Interviewer: This site on thioredoxin sets a phenylalanine and several leucines among acidic side chains, with an arginine nearby. How does a minibinder cover the greasy parts while accommodating the charges?

The target is: MSIVTAMELTDFDADQLLLALPGTSLVIFTGAGCSACRVARRMLPGMQLPVERLCWIDAGNNGGLVERYEIFHLPSLFVVHNGAFYGELKSRLSEGELAHHVRLALMLEPDELP

The starting binder is: VSEEALERQNRVRREIFERNREFYRRNRRSNGFLRELAREYYERYRDDPELRELLEQLERAVERLA

A model of the two together, with the target as the first chain:
């Protein structure tokens, strides 16, 4: 029950996938030369988070998404649920803190995807 | 890879990204349009080594969304 699906998204498929997929997607921007990003890629898949999937976006190869999401630091994490945008998660990369912030984000007013 | 080549890749990528998003948002339909975009850009740039990775990424997205 705790195996979360991991997906890589790109400038060409992220909008359609995030708009169409049911449930909660944790969207994570990462990049080369980012040690915190390597930690995130190692740790997040094993966490028990209230999300249906992890959606990874390589900032180095996806400039459209980077610009649209206004990425200024890496890693950056966002919550999308049933095609709606619930904003950025500003959280330490611990299981309890991430799960808590995901639940809080889903209580707020959603927006359109960026 | 040269600065010129990278800038060119980014320009073409941005062009495809914006065309695809505008069409998808307006129509909310299957990704037949992305397939047509991929055909267009493949025909235009198929012999261009600087855009090979971009075209491969585009083809993978078409297959994924099919």
């Amino acid at each position: 029950m705790s195996i979360v699906t991991a997906m890589e998204l790109t400038d060409f498929d992220a909008d359609q996938l995030l708009l169409a997929l049911p449930g909660t997607s944790l969207v994570i921007f990462t990049g080369a030369g980012c040690s915190a990003c390597r930690v995130a890629r190692r740790m997040l898949p094993g966490m028990q988070l209230p999300v249906e999937r992890l959606c990874w976006i390589d900032a180095g190869n996806n400039g459209g998404l980077v610009e649209r999401y206004e990425i200024f630091h890496l890693p950056s994490l966002f919550v999308v649920h049933n095609g709606a945008f619930y904003g950025e998660l500003k959280s330490r990369l611990s299981e309890g803190e991430l799960a808590h912030h995901v639940r809080l984000a889903l209580m707020l007013e959603p927006d359109e995807l960026p | 890879v040269s600065e010129e080549a990278l800038e060119r890749q980014n320009r073409v990528r941005r062009e495809i990204f914006e065309r695809n998003r505008e069409f998808y948002r307006r129509n909310r339909r299957s990704n037949g349009f992305l397939r047509e975009l991929a055909r267009e850009y493949y025909e235009r740039y198929r012999d261009d080594p600087e855009l090979r990775e971009l075209l491969e990424q585009l083809e993978r997205a078409v297959e994924r969304l099919a």

Designer: Binder helices 1 and 3 surround target F12, while binder R14, R21 and R64 form salt bridges with target E67, D15 and D13, respectively. All structures and binding effects here are computed, not measured.

Interviewer: Take the binder mutations R13->H, F17->W, L58->Y and R64->N together. What happens?

Designer: R13 and L58 touch target F12, F17 lies against target D11, G64, L65 and R68, and R64 meets target E8, D13 and L17. The variant is less likely to bind, by the model. It has no reliable placement, and no single mutation can be blamed.

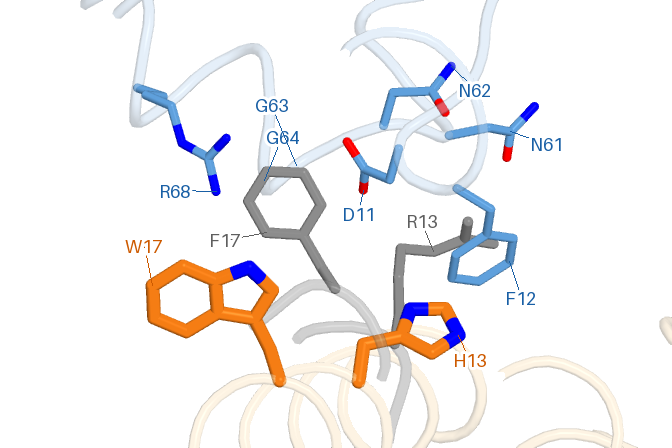
F17->W and R13->H overlaid on the earlier pose near target D11, F12 and G64, with old side chains gray, new ones orange and target residues blue. Each close-up shows one of several predicted models, with close polar atoms joined by dashes; some don't hold up in repeat predictions, and the text doesn't count them.

Interviewer: What about R13->L alone?

Designer: Replacing the arginine against target F12 is predicted to weaken binding. No dependable complex emerges, which suggests that hydrophobicity is not enough here.

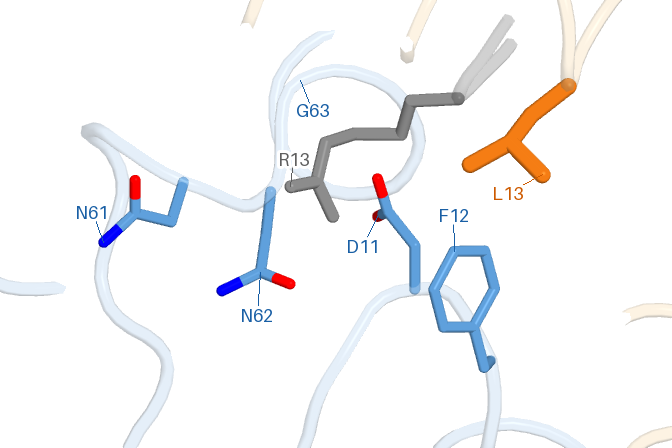
R13->L on the earlier pose, near target D11 and F12.

Interviewer: And R13->L with E18->P, R64->M and L65->T?

Designer: Beyond the two arginines' contacts, binder L65 touches target D13, Q16 and L17, while E18 has no steady partner. Predicted binding weakens, and the placement is uncertain. Proline may disrupt helix 1, but R13->L is already unfavorable alone.

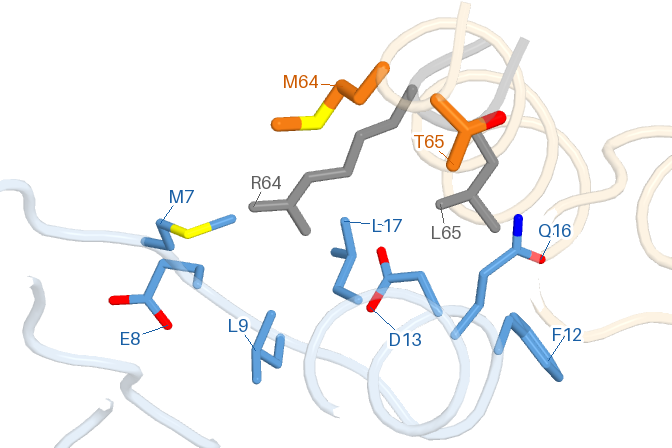
R64->M and L65->T on the earlier pose, near target D13, Q16 and L17.

Interviewer: How does L58->P fare?

Designer: L58 rests against target F12. By the model, this variant is less likely to bind. It finds no convincing fit, probably because proline lacks the backbone hydrogen-bond donor that helix 3 needs.

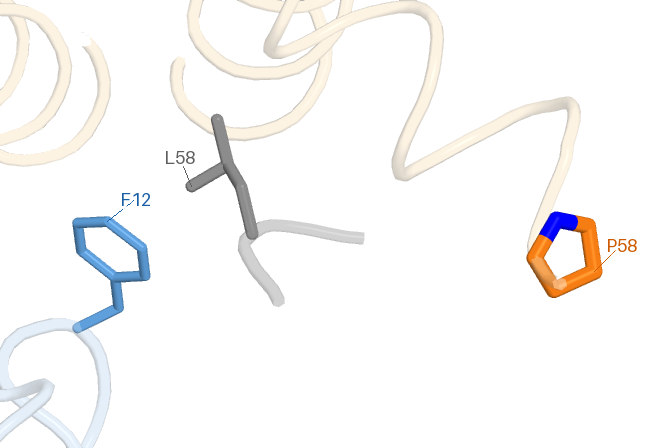
L58->P on the earlier pose, beside target F12.

Interviewer: What does R13->T do?

Designer: It changes the same arginine beside target F12, and is predicted to weaken binding. The complex is unresolved, but short, branched threonine may lack the necessary reach.

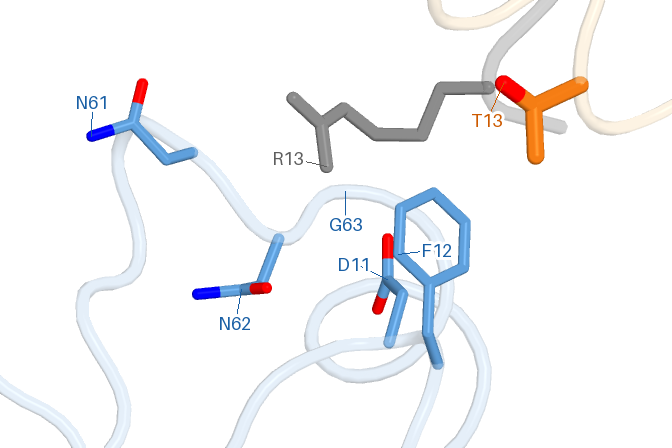
R13->T on the earlier pose, near target F12 and N61.

Interviewer: And S30->G, in helix 2?

Designer: S30 has no steady target contact. Predicted binding is about unchanged, so the starting design remains the running best. Glycine grazes target Q16 and binder E18 gains a salt bridge to target R68, with no evident net benefit.

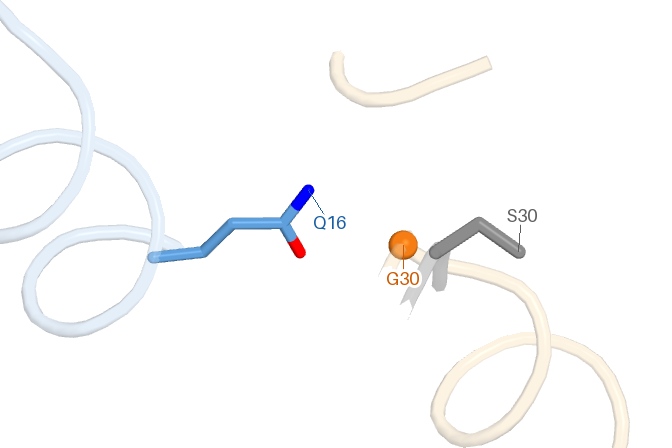
S30->G near target Q16.

Interviewer: What about Y24->R, in helix 1?

Designer: Y24 lies against target Q16 and L19. The mutation is predicted to strengthen binding and enters the running best. Arginine touches target D15, L19 and L113, forming a salt bridge with D15 and a hydrogen bond to the L113 backbone. Its long stem and charged tip probably suit this mixed surface.

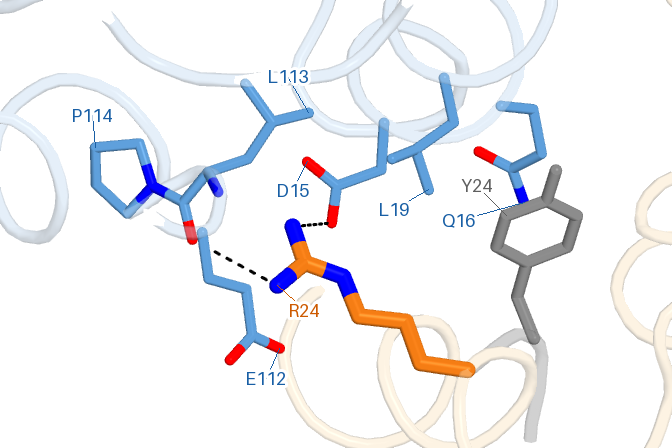
Y24->R among target D15, L19 and L113.

Interviewer: On that background, R21->L?

Designer: R21 leans on target R68, despite their like charges, and hydrogen-bonds to the backbone of target P114. The variant is less likely to bind, by the model. Leucine keeps only the R68 packing, so the lost hydrogen bond may outweigh any relief from repulsion.

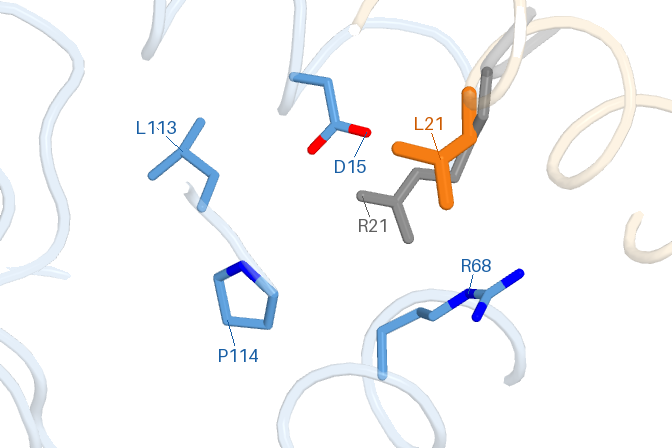
R21->L near target R68 and P114.

Interviewer: What happens with F17->W alone?

Designer: F17 covers target D11, G64, L65 and R68. Tryptophan is predicted to weaken binding greatly. No trustworthy arrangement appears, perhaps because the larger ring does not fit.

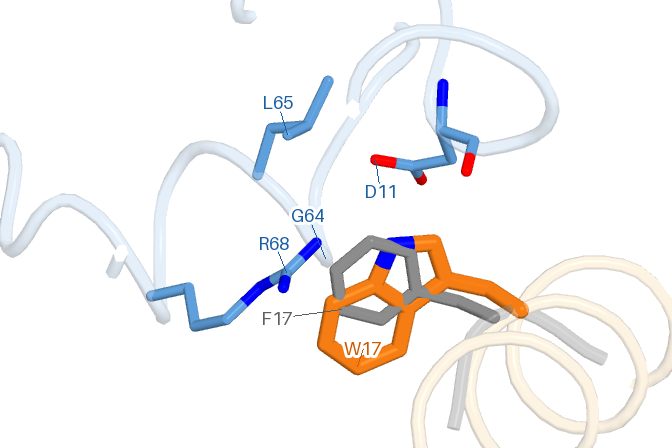
F17->W near target D11, G64, L65 and R68.

Interviewer: And S30->D?

Designer: S30 now just brushes target Q16. This variant is far more likely to bind, by the model, and becomes the running best. Aspartate has no steady partner, and although binder Q57 gains contact with target F12, the contacts hardly explain so large an effect. Aspartate might stabilize the start of helix 2.

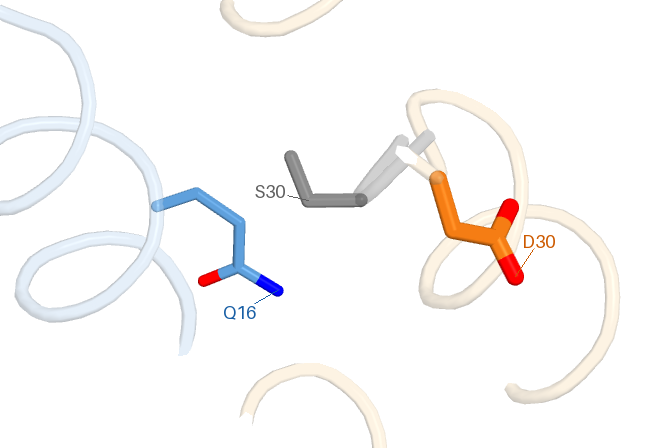
S30->D near target Q16.

Interviewer: What about F17->H, F23->V, A61->G and L65->K?

Designer: F17 covers the patch around target G64, F23 touches target Q16 and L19, A61 meets target F12, and L65 meets target D13, Q16 and L17. Predicted binding weakens sharply. There is no clear docking, plausibly because several hydrophobic contacts are disturbed together.

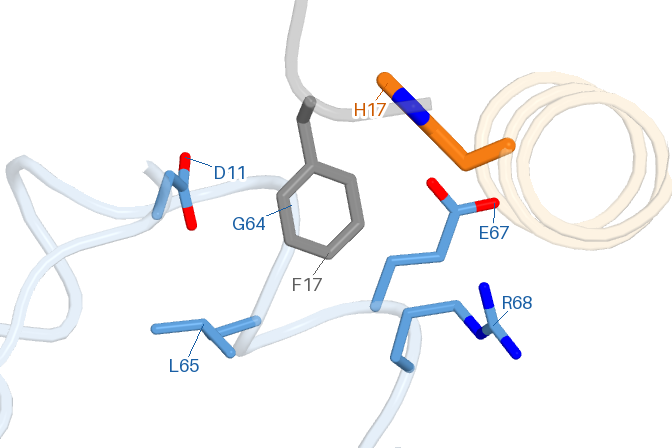
F17->H on the earlier pose, near target G64 and R68.

Interviewer: And F17->K, F23->Y, L58->M and R64->L?

Designer: These replace both of those phenylalanines, the leucine against target F12 and the arginine paired with target D13. By the model, the variant is far less likely to bind. Its position is undetermined; burying lysine or losing the salt bridge could contribute.

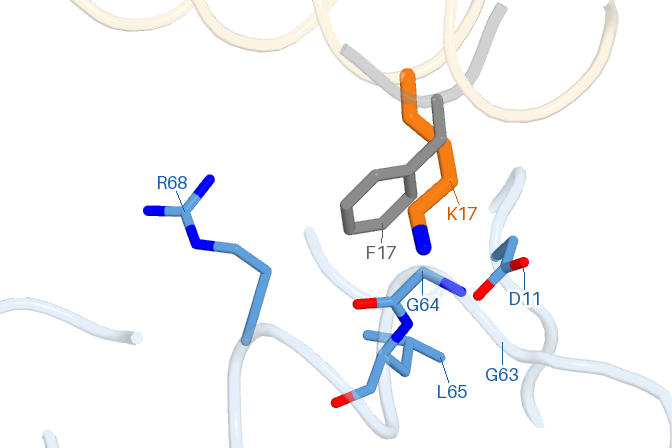
F17->K on the earlier pose, near target D11 and R68.

Interviewer: How about F17->D?

Designer: Exchanging the ring over target D11, G64, L65 and R68 for aspartate is predicted to weaken binding severely. No reliable complex results. Aspartate probably leaves the patch uncovered and may repel target D11.

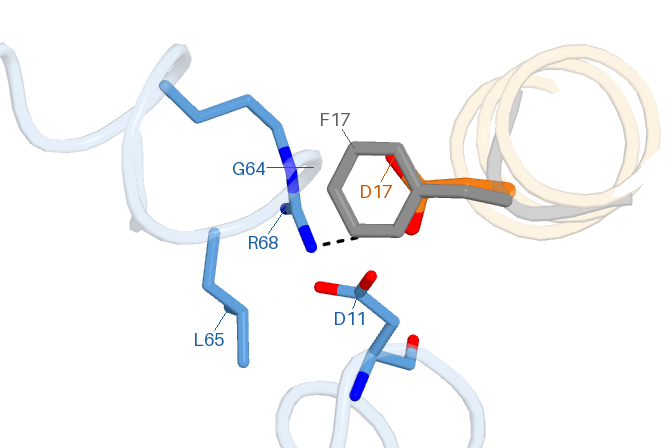
F17->D near target D11, G64, L65 and R68.

Interviewer: What do N20->Q, F23->Y, D30->G and R39->E do?

Designer: N20 hydrogen-bonds to target Q16 and the F12 backbone, and F23 touches target Q16 and L19. D30 and R39 have no steady partners. The variant is less likely to bind, by the model. Q20 merely touches target F12, Y23 loses its contacts, G30 grazes target Q16 and E39 stays unengaged. Binder E18 also loses its bridge to target R68. Those losses may outweigh a new hydrogen bond from the binder's F17 backbone to R68 and added packing of binder R64 against target D13.

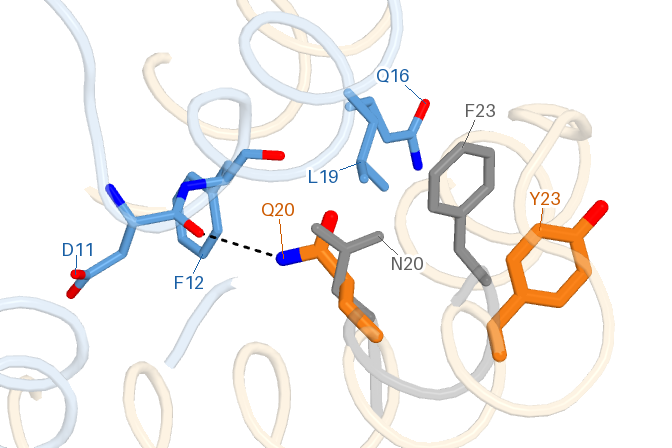
N20->Q and F23->Y near target F12, Q16 and L19.

Interviewer: And L65->I, in binder helix 3?

Designer: The leucine touches target D13, Q16 and L17. Its isomer is predicted to weaken binding greatly. Isoleucine keeps the first two contacts but loses L17, suggesting that where the side chain branches matters.

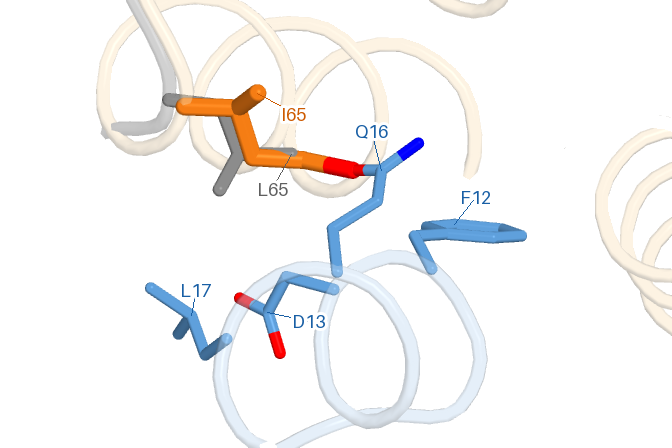
L65->I near target D13, Q16 and L17.

Interviewer: What about Q9->K, R13->K, R29->G and Q57->E?

Designer: R13 and Q57 touch target F12, while Q9 and the loop residue R29 have no steady partners. The combination is more likely to bind, by the model, and all four join the running best. K13 and E57 keep the F12 contact, and K9 and G29 remain unengaged. K13 also reaches target D11 and hydrogen-bonds to the target's N61 backbone.

Elsewhere, binder R14 gains a hydrogen bond to the target's G63 backbone, binder F23 replaces R24 in packing against target D15, and binder E18 nears the like-charged target E67. The new hydrogen bonds may help, but no mutation is isolated.

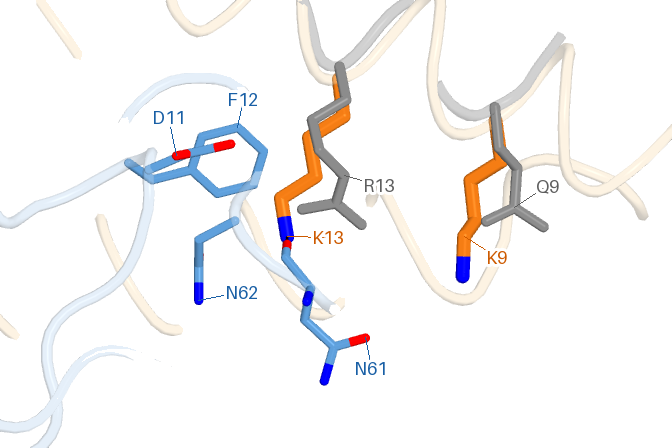
R13->K and Q9->K with target D11, F12 and N61.

Interviewer: How does E7->R fare?

Designer: E7, in helix 1, has no lasting target contact. The mutation is predicted to weaken binding. Arginine has none either, so the contacts offer no explanation.

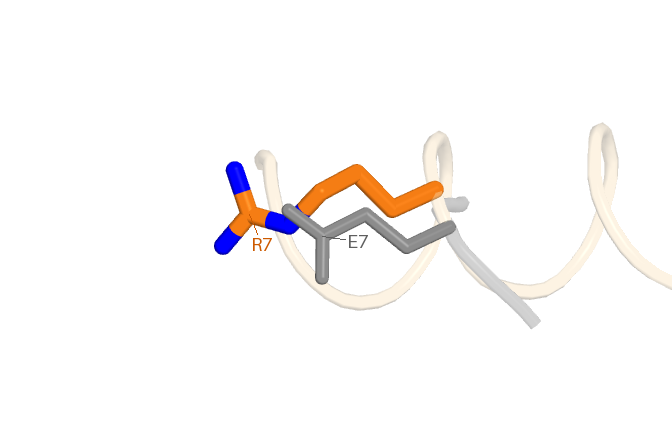
E7->R, with no target residue close enough to draw.

Interviewer: And R21->E, D30->T, L54->Y and A61->Y?

Designer: R21 now pairs with target D15 besides contacting R68 and P114. L54 and A61 touch target F12, and D30 has no steady partner. This variant is far less likely to bind, by the model, and lacks a credible placement. Glutamate could repel D15, and the tyrosines could crowd F12.

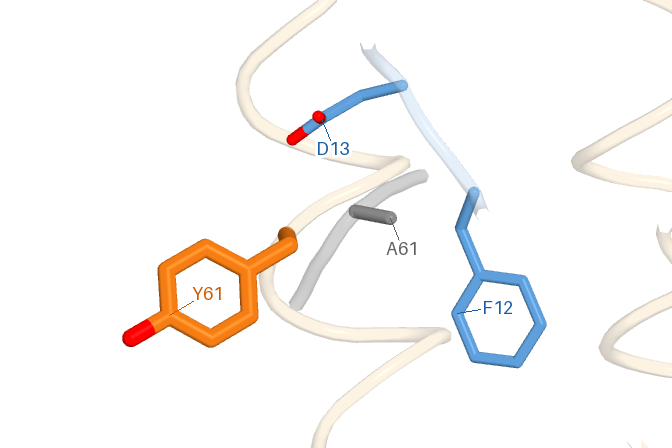
A61->Y on the earlier pose, near target F12 and D13.

Interviewer: What about E50->D?

Designer: E50, in helix 3, makes no steady target contact. Predicted binding is essentially unchanged, and the running best stays. Aspartate keeps the charge and likewise has no partner, which may be why.

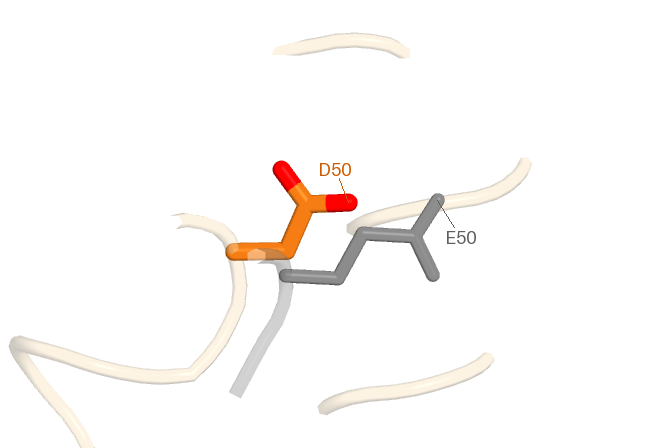
E50->D, with no target residue close enough to draw.

Interviewer: Which design is best overall?

Designer: The one carrying Q9->K, R13->K, Y24->R, R29->G, S30->D and Q57->E. By the model, it is far more likely to bind than the start, and its interface is confidently predicted.

Its sequence is: VSEEALERKNRVKREIFERNREFRRRNRGDNGFLRELAREYYERYRDDPELRELLEELERAVERLA

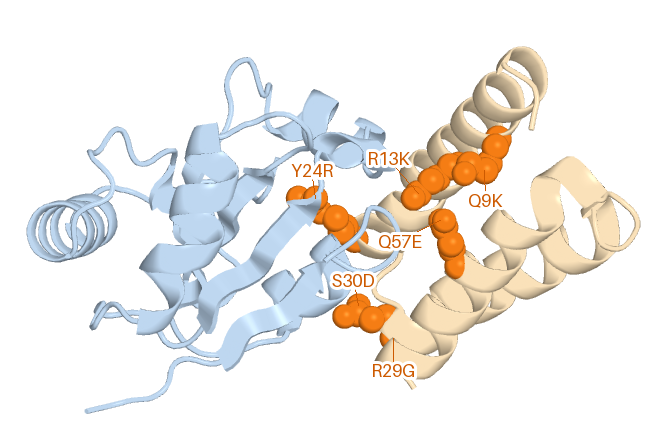
The whole final complex, with the target pale blue, the binder pale orange and side chains that differ from the start as orange spheres.

Interviewer: What does this target want from a binder?

Designer: The predictions favor enclosing target F12 with binder K13, I16, L54, E57, L58 and A61. Position 13 appears to need a long, positive side chain rather than leucine or threonine. Hydrophobic shape matters nearby: phenylalanine is favored at binder position 17 over tryptophan or aspartate, and leucine at 65 over isoleucine.

Around that core, the predictions favor binder arginines at 21 and 24, reaching target D15 and the backbone of the target's tail. Binder R14 and R64 supply further salt bridges, N20 supplies hydrogen bonds and F23 adds packing, though none is examined alone. Aspartate is favored at binder position 30 despite having no steady contact. The predictions argue against proline within the contacting helices, and against assuming that a residue away from the interface, such as binder E7, is free to change.